Antibody Fv variants against the autoproteolytic subunit of DNA polymerase V

The target was the autoproteolytic subunit of bacterial translesion error-prone DNA polymerase V.

Target sequence: MKVTYLGSAEVPALLRKRVCIPLYSDKVSAGFPSPAQDFVEQTLDLNELCIQHPSATFFVRTQGDSMIEAGIHSGDVLIVDRSLEAKHGDIIIACIHGEMTVKVLELRPSVLLRPKNKAYPAIPITEDSGLEVFGVVTGVVRKFDR

Starting Fv, numbered sequentially along each chain: VH: QVQLQESGPGLVKPSETLSLTCTVSGFTHDWHFIHWVRQAPGKGLEWLGVINPLAETYYNTPFTSRLTISVDTSKNQFSLKLSSVTAADTAVYYCARELHGSLEHWGQGTLVTVSS VL: EIVLTQSPDFQSVTPKEKVTITCRASQSVEKLVHWYQQKPDQSPKLLIKHASTLMSGIPSRFSGSGSGTDFTLTINSLEAEDAATYYCQQSYSYPWTFGQGTKLEIK

Predicted starting complex, target first:
């Protein structure tokens, strides 16, 4: 799956505007009905929800289908955090053999990049692979056409 | 092998524009976060700014009116221009490539002296 | 702007001794602090990223620790080649900033 850099999440504080919308608790479905106030856990700004480290966060657009079993489709926007250490099972942005891509990082039993599509082979990582990890994918944004 | 190389005139007159080039080689892709850092003689490191893969720039506050960082992707070259220079702008200028918030690859630096 | 304050500014040390350099941030930078070594007439060299991750090719006598506002670079059993100036740098927010530097000399 190819990725295209879209830009940094860093914006000047003066230009950033919060759009705070109530986040309703799902605890309502677990018990007796409550007044509407009991349904609101907090207000929600999607940037605050999705972006933990603005100066370390960037966005990419995806192309291809090698990650569809992880719920990532062609044309999605990925939220990538450069400050995170990649762990076993993380979805990462990396360069391998000169190609920028998104894959699952596996560290055990050996190091490889795994697509989430059975039609694509895993890529074993050796000392000569030239792997460069750019960050950990922390979110996916997909806007549906109407 | 990754290499960064600064180049430009070593001497610039006061009130003129300092202009430097950084050439990046050894990569098979163009995802570069290029920073400029300077060091006045006998002094510490001073961050000037950064350019990202979309050529968006962020400058250190004292330089926002005088500094321009740009890229010519056809030549894999990054440029720094600092206008209206004074003796206080005399320094070794470095370009550096960032990965993960740290400056992993540095050029050798080039000394620029501002003098009549 | 986040100010990084290093301590000490200068230290003269005997080979084989342990050296500790501190970096204090004016606000939390989480673990987004990096350490550089600069020898005379050379470019800075990245030693440690993200407070504690030792870069490939850097001797194991170098280590880093810390989180939030207080960070430490440690050199166990100092060698003569370690005489240099050391800088911390934060990448938590723009503008990026460096500490003022710590110069180590060999007695």
């Amino acid at each position: 799956m190819k990725v295209t850099y879209l830009g940094s999440a860093e914006v000047p504080a003066l230009l950033r505007k919060r759009v705070c919308i109530p986040l309703y608790s799902d605890k309502v479905s677990a018990g007796f009905p409550s007044p509407a106030q009991d349904f609101v856990e907090q207000t929600l700004d999607l940037n605050e929800l999705c972006i933990q480290h603005p100066s370390a966060t960037f966005f990419v657009r995806t192309q291809g289908d090698s990650m569809i079993e992880a719920g990532i489709h062609s044309g999605d926007v990925l939220i990538v955090d450069r400050s995170l250490e990649a762990k076993h099972g993380d979805i990462i942005i990396a360069c391998i053999h000169g190609e920028m891509t998104v894959k699952v990082l596996e560290l055990r039993p050996s190091v490889l990049l795994r697509p989430k599509n059975k039609a694509y082979p895993a890529i074993p990582i050796t000392e000569d692979s030239g792997l460069e990890v750019f960050g950990v994918v922390t979110g996916v944004v997909r806007k549906f056409d109407r | 092998q990754v290499q960064l190389q600064e180049s430009g005139p070593g001497l610039v007159k006061p009130s003129e524009t300092l202009s430097l080039t950084c050439t990046v080689s050894g990569f098979t892709h163009d995802w570069h976060f290029i920073h400029w850092v300077r060091q006045a003689p006998g002094k510490g490191l001073e961050w000037l700014g950064v350019i990202n893969p979309l050529a968006e720039t962020y400058y250190n506050t004292p330089f926002t009116s005088r500094l321009t960082i740009s890229v010519d992707t056809s030549k894999n070259q990054f440029s720094l221009k600092l206008s209206s220079v004074t003796a206080a702008d005399t320094a070794v200028y470095y370009c550096a490539r960032e990965l993960h918030g740290s400056l992993e690859h540095w050029g050798q630096g080039t000394l620029v002296t501002v003098s009549s | 702007e986040i100010v990084l304050t290093q301590s000490p500014d200068f230290q003269s040390v005997t080979p084989k001794e342990k050296v500790t350099i501190t970096c204090r941030a004016s606000q939390s930078v989480e673990k987004l602090v990096h350490w550089y070594q600069q020898k005379p007439d050379q470019s800075p060299k990245l030693l440690i990223k993200h407070a504690s991750t030792l870069m490939s090719g850097i001797p194991s006598r170098f280590s880093g620790s810390g989180s939030g506002t207080d960070f430490t670079l440690t050199i166990n059993s100092l060698e003569a080649e370690d005489a240099a100036t050391y800088y911390c740098q934060q990448s938590y927010s723009y503008p990026w900033t460096f500490g003022q530097g710590t110069k180590l000399e060999i007695k």

All structures and changes in binding were computed from a model of the interface, and none was measured.

The first mutant combined VH G101W with VL T53K. VH G101 had grazed target R82, and VL T53 had hydrogen-bonded to target E85. The pair was predicted to be tolerated, without benefit, and was not kept. The tryptophan lay against target S55, A56, R82 and S83, and the lysine formed a salt bridge with E85. However, VH H100 traded contacts with target V133 and F134 for a backbone bond to L84, and VH Y58 lost its bond to target E10, so gains and losses may have cancelled.

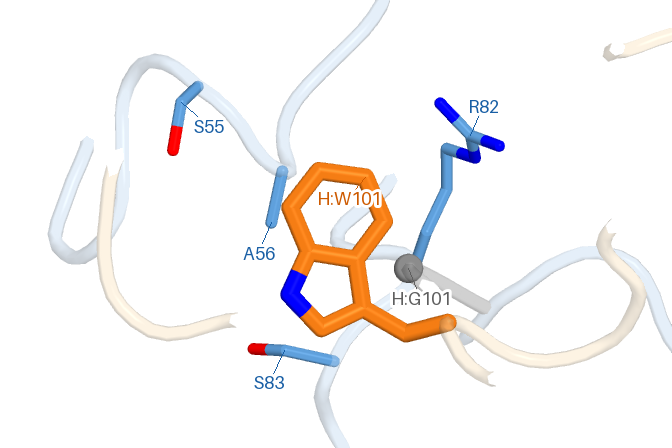
VH G101W beside target S55, A56, R82 and S83, with the old side chain gray, the new one orange and target residues blue. The close-ups each come from a single predicted structure, whose polar contacts are dashed; the text follows the consensus of the predictions, so the two can differ.

VH F33D and P53V replaced two residues that rested against target Y5. This mutant was a far poorer predicted binder and was discarded. The model could not place it reliably, leaving its contacts unknown. Burying a charge in place of an aromatic ring, or losing proline's restraint on the loop, could each have been costly.

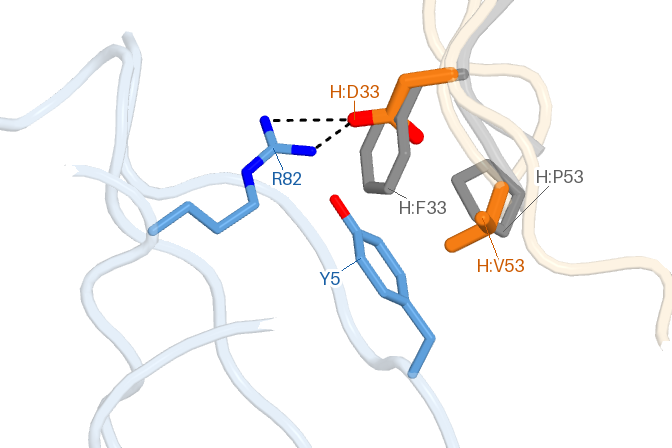
VH F33D and P53V with target Y5 and R82.

VH G101V changed only the CDR-H3 glycine that skimmed target R82. It was predicted to bind better and became the baseline. The valine packed against target A56, R82 and S83, although VH H100 lost contact with target F134. A compact, nonpolar side chain probably filled space that glycine had left empty.

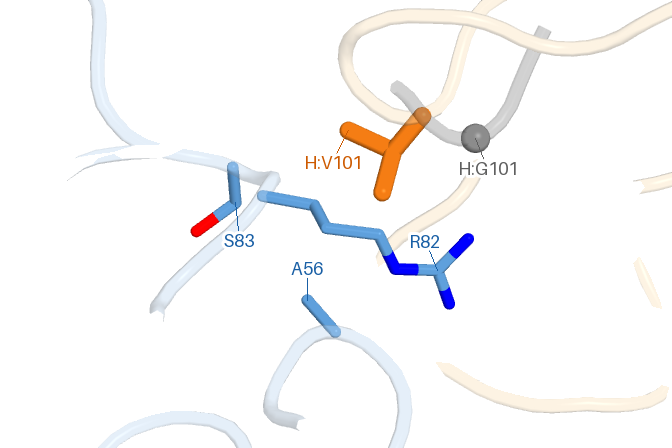
VH G101V with target A56, R82 and S83.

VL S93T added a methyl group to a residue in marginal contact with target S55. Predicted binding was essentially unchanged, and the baseline stood. Threonine made the same glancing contact, suggesting that the methyl had little to engage.

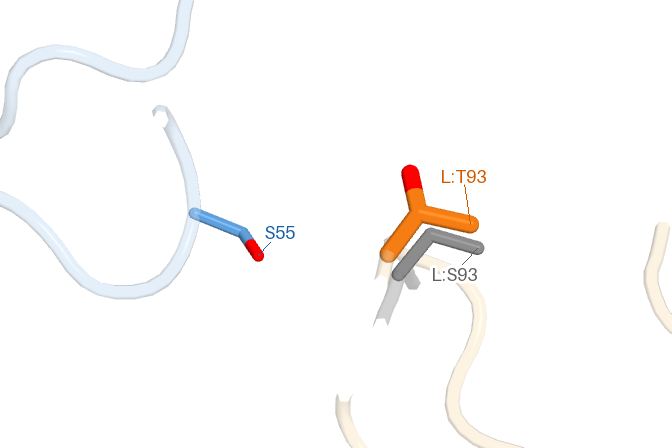
VL S93T with target S55.

VH W31Y was paired with VH H105A. W31 had nestled among target V3, T4, Y5, F58, V60, I93, M100 and F134, whereas H105 had only brushed target E132. The mutant was inferior by the score and was dropped. Tyrosine retained only target Y5 and M100, and alanine made no lasting contact. The large indole probably fitted this mostly hydrophobic strand surface better, though the mutations were not tested separately.

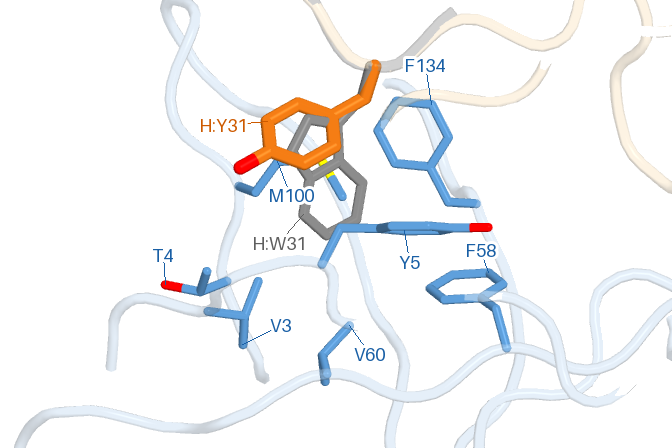
VH W31Y with target V3, T4, Y5, F58, V60, M100 and F134.

VH F27W and VL L32F enlarged two side chains, the former at the edge of target E132 and the latter against target S83. Together they were predicted to be damaging, and neither was retained. The tryptophan had no stable target contact, while the phenylalanine reached target H53 as well as S83. VH Y58 stopped packing against target E10. The added bulk may have shifted the loops unfavorably.

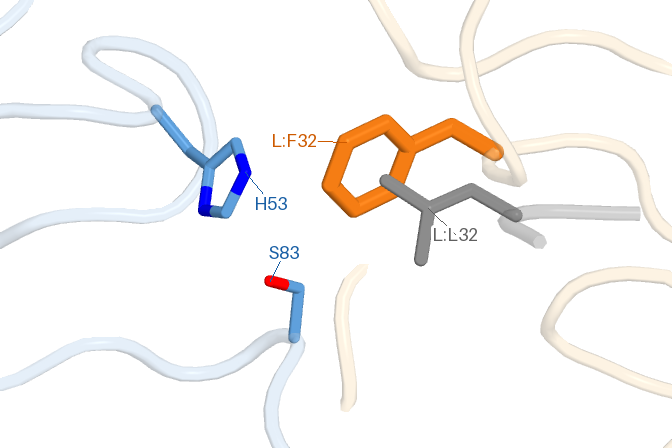
VL L32F with target H53 and S83.

The next mutant carried VH T28K and V101Q. T28 had scarcely met target G98, and V101 had sat against target A56, R82 and S83. By the model, it was less likely to bind, so the baseline was kept. Both new residues had the same partners as before, and the contacts did not explain the result. Partly burying a polar amide was one possible cost.

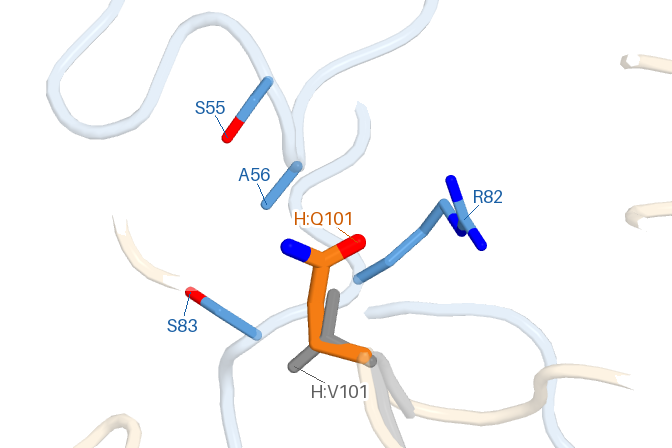
VH V101Q with target S55, A56, R82 and S83.

VL T53K was then combined with VL Y94S. In the baseline, T53 hydrogen-bonded to target E85 and Y94 leaned on target S55. The mutant was about level by the score and was not adopted. Lysine again paired with target E85, and serine only grazed target E10. Either the salt bridge offset the lost aromatic packing, or neither mattered much.

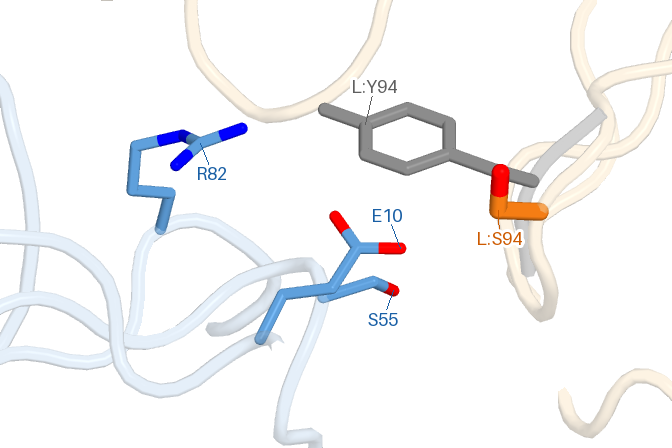
VL Y94S with target E10, S55 and R82.

VH F33P and V101S altered two neighbors of target R82. F33 had also contacted target Y5, and V101 target A56 and S83. The combination was predicted to be severely damaging and was rejected. Proline lost target Y5 and serine lost target A56. VH H32 gained contacts with target E132 and F134, while VH H29 lost its hydrogen bond to the former and VH L99 its packing on the latter. This suggested a rearranged CDR-H1, perhaps compounded by reduced nonpolar contact at VH 101.

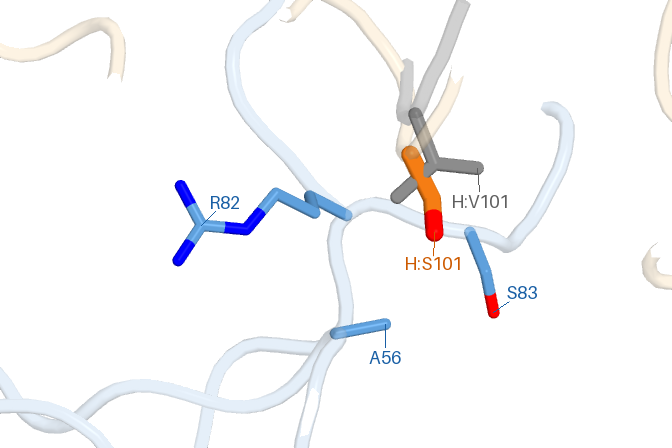
VH V101S with target A56, R82 and S83.

VH H100D was made together with VL S91F. The histidine had packed against target V133 and bonded to its backbone, and the serine had lightly touched target S55. The mutant was predicted to bind worse and was set aside. Aspartate barely reached target R82 and V133. The phenylalanine met target S83, but VH V101 lost that contact and VH L99 lost target F134. Poorer seating of CDR-H3 probably outweighed packing gained elsewhere.

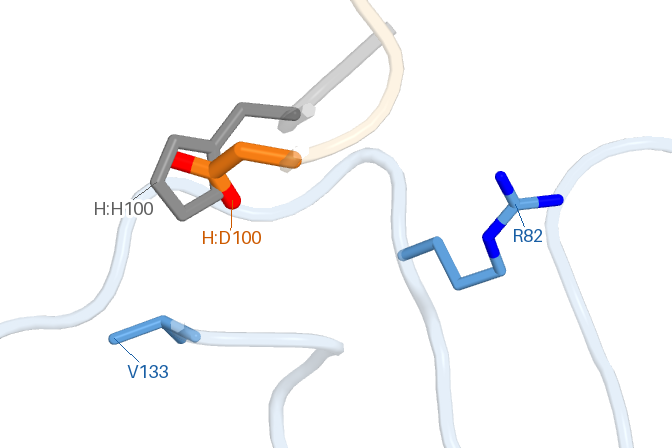
VH H100D with target R82 and V133.

VH Y58F removed the hydroxyl from a tyrosine that lay against target E10 and hydrogen-bonded to its backbone. The mutation was predicted to be advantageous and joined VH G101V in the baseline. Phenylalanine packed against target S8 and E10, VH E56 bonded to the S8 backbone, and VL H50 contacted target E85. The hydroxyl's bond was apparently dispensable, and the ring may have settled more favorably without it.

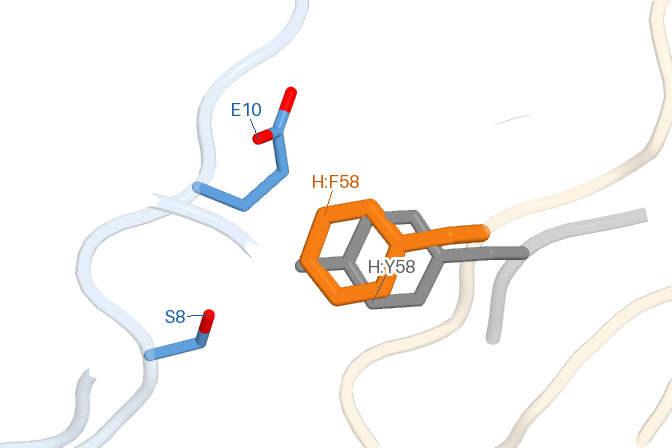
VH Y58F with target S8 and E10.

In CDR-H2, VH N52Y was combined with VH L54A. Both original residues had touched target Y5, and the leucine also target L6. This mutant was superior by the score, and both mutations were carried forward. The tyrosine packed against target S8 and hydrogen-bonded to the backbone of target S55, while alanine kept only Y5. VH E56 gained packing and a hydrogen bond with target Y5. The tyrosine's longer reach may have complemented the smaller alanine, but their contributions were not isolated.

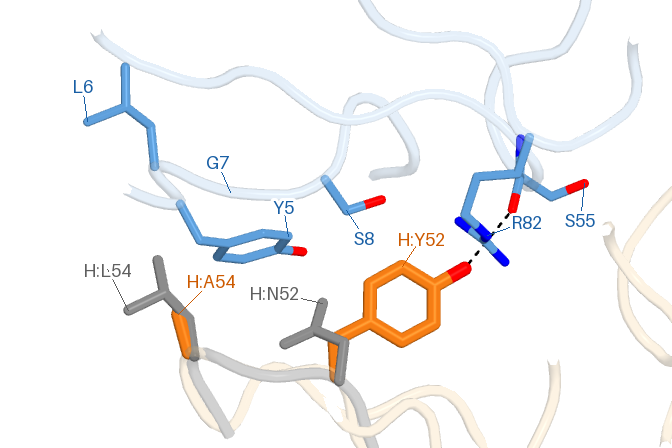
VH N52Y and L54A with target Y5, L6, G7, S8, S55 and R82.

VH P53H and E56V lay in the same loop. Both original residues had packed against target Y5, and the glutamate had hydrogen-bonded to Y5 and the backbone of target S8. The model rated the mutant far less likely to bind, and it was not kept. Histidine still touched Y5, but valine made no persistent contact. VH H29 also lost target M100, and VH W31 lost target V60 and I93. The disturbance thus seemed to spread from CDR-H2 to the hydrophobic patch.

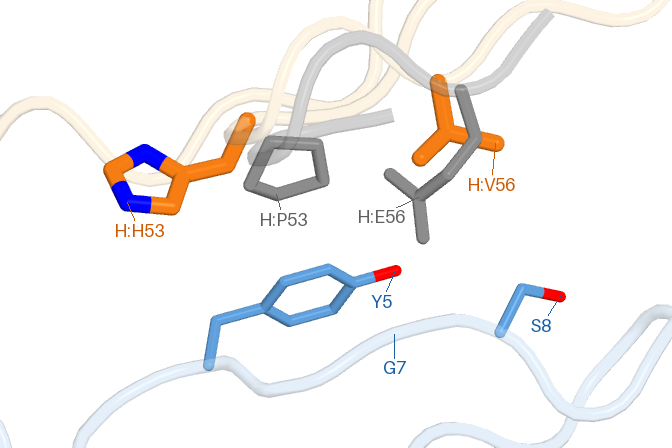
VH E56V and P53H with target Y5, G7 and S8.

VH H100Q was paired with VL Y94T. The histidine had bonded to the backbone of target V133, and the tyrosine had rested on target E10 and S55. The mutant was a better predicted binder and became the baseline. Glutamine hydrogen-bonded to the backbone of target R82 and L84 and packed against V133 and F134. The threonine and VH Y52 both bonded to target E10, and VH E56 reached target G7. A flexible, neutral amide, able to donate and accept hydrogen bonds, plausibly suited this stretch of backbone, although either mutation could have supplied the gain.

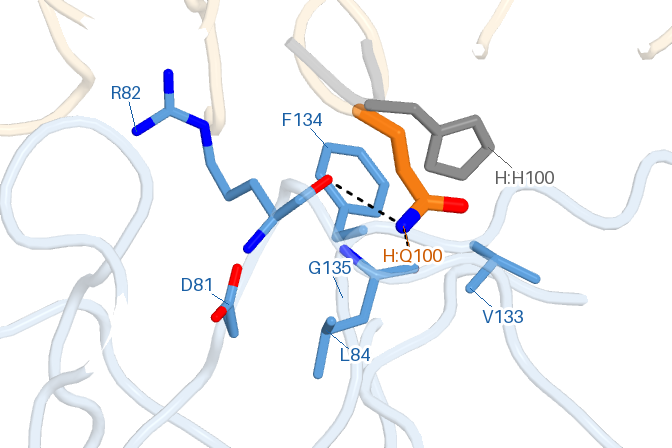
VH H100Q with target D81, R82, L84, V133, F134 and G135.

The best design overall carried VH N52Y, L54A, Y58F, H100Q and G101V, together with VL Y94T. It was predicted to bind far better than the starting Fv, and its interface was modelled with confidence.

Final Fv: VH: QVQLQESGPGLVKPSETLSLTCTVSGFTHDWHFIHWVRQAPGKGLEWLGVIYPAAETFYNTPFTSRLTISVDTSKNQFSLKLSSVTAADTAVYYCARELQVSLEHWGQGTLVTVSS VL: EIVLTQSPDFQSVTPKEKVTITCRASQSVEKLVHWYQQKPDQSPKLLIKHASTLMSGIPSRFSGSGSGTDFTLTINSLEAEDAATYYCQQSYSTPWTFGQGTKLEIK

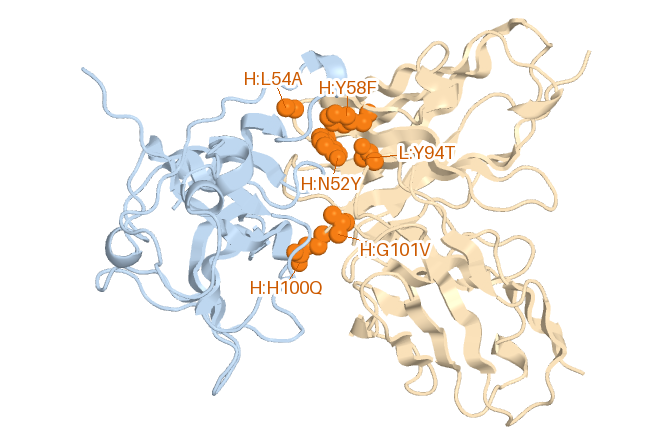
The final complex, with the target pale blue, the binder pale orange and side chains that differ from the start as orange spheres.

Taken together, the predictions favored a large aromatic, VH W31, on the hydrophobic strand surface around target Y5, F58, M100 and F134, supported by VH H29, F33, P53 and L99. In CDR-H3 they favored a compact nonpolar valine at VH 101 and a neutral hydrogen-bonding glutamine at VH 100, alongside the unmutated salt bridges from VH R97 to target E132 and from VH E98 to target R82. Along target Y5 to E10, the preferred set comprised aromatics at VH 52 and 58, a small residue at VH 54, and hydrogen-bonding side chains at VH 56 and VL 94. Of the retained mutations, only VH G101V and Y58F were assessed alone.

The predictions disfavored mutants that shrank VH W31, replaced VH F33 or P53, removed the hydrogen bonds of VH E56, put an acid at VH 100 or a polar residue at VH 101, or enlarged VH 27 and VL 32, although each caution rested on paired mutations. Mutants that added a salt bridge to target E85 showed no net predicted benefit.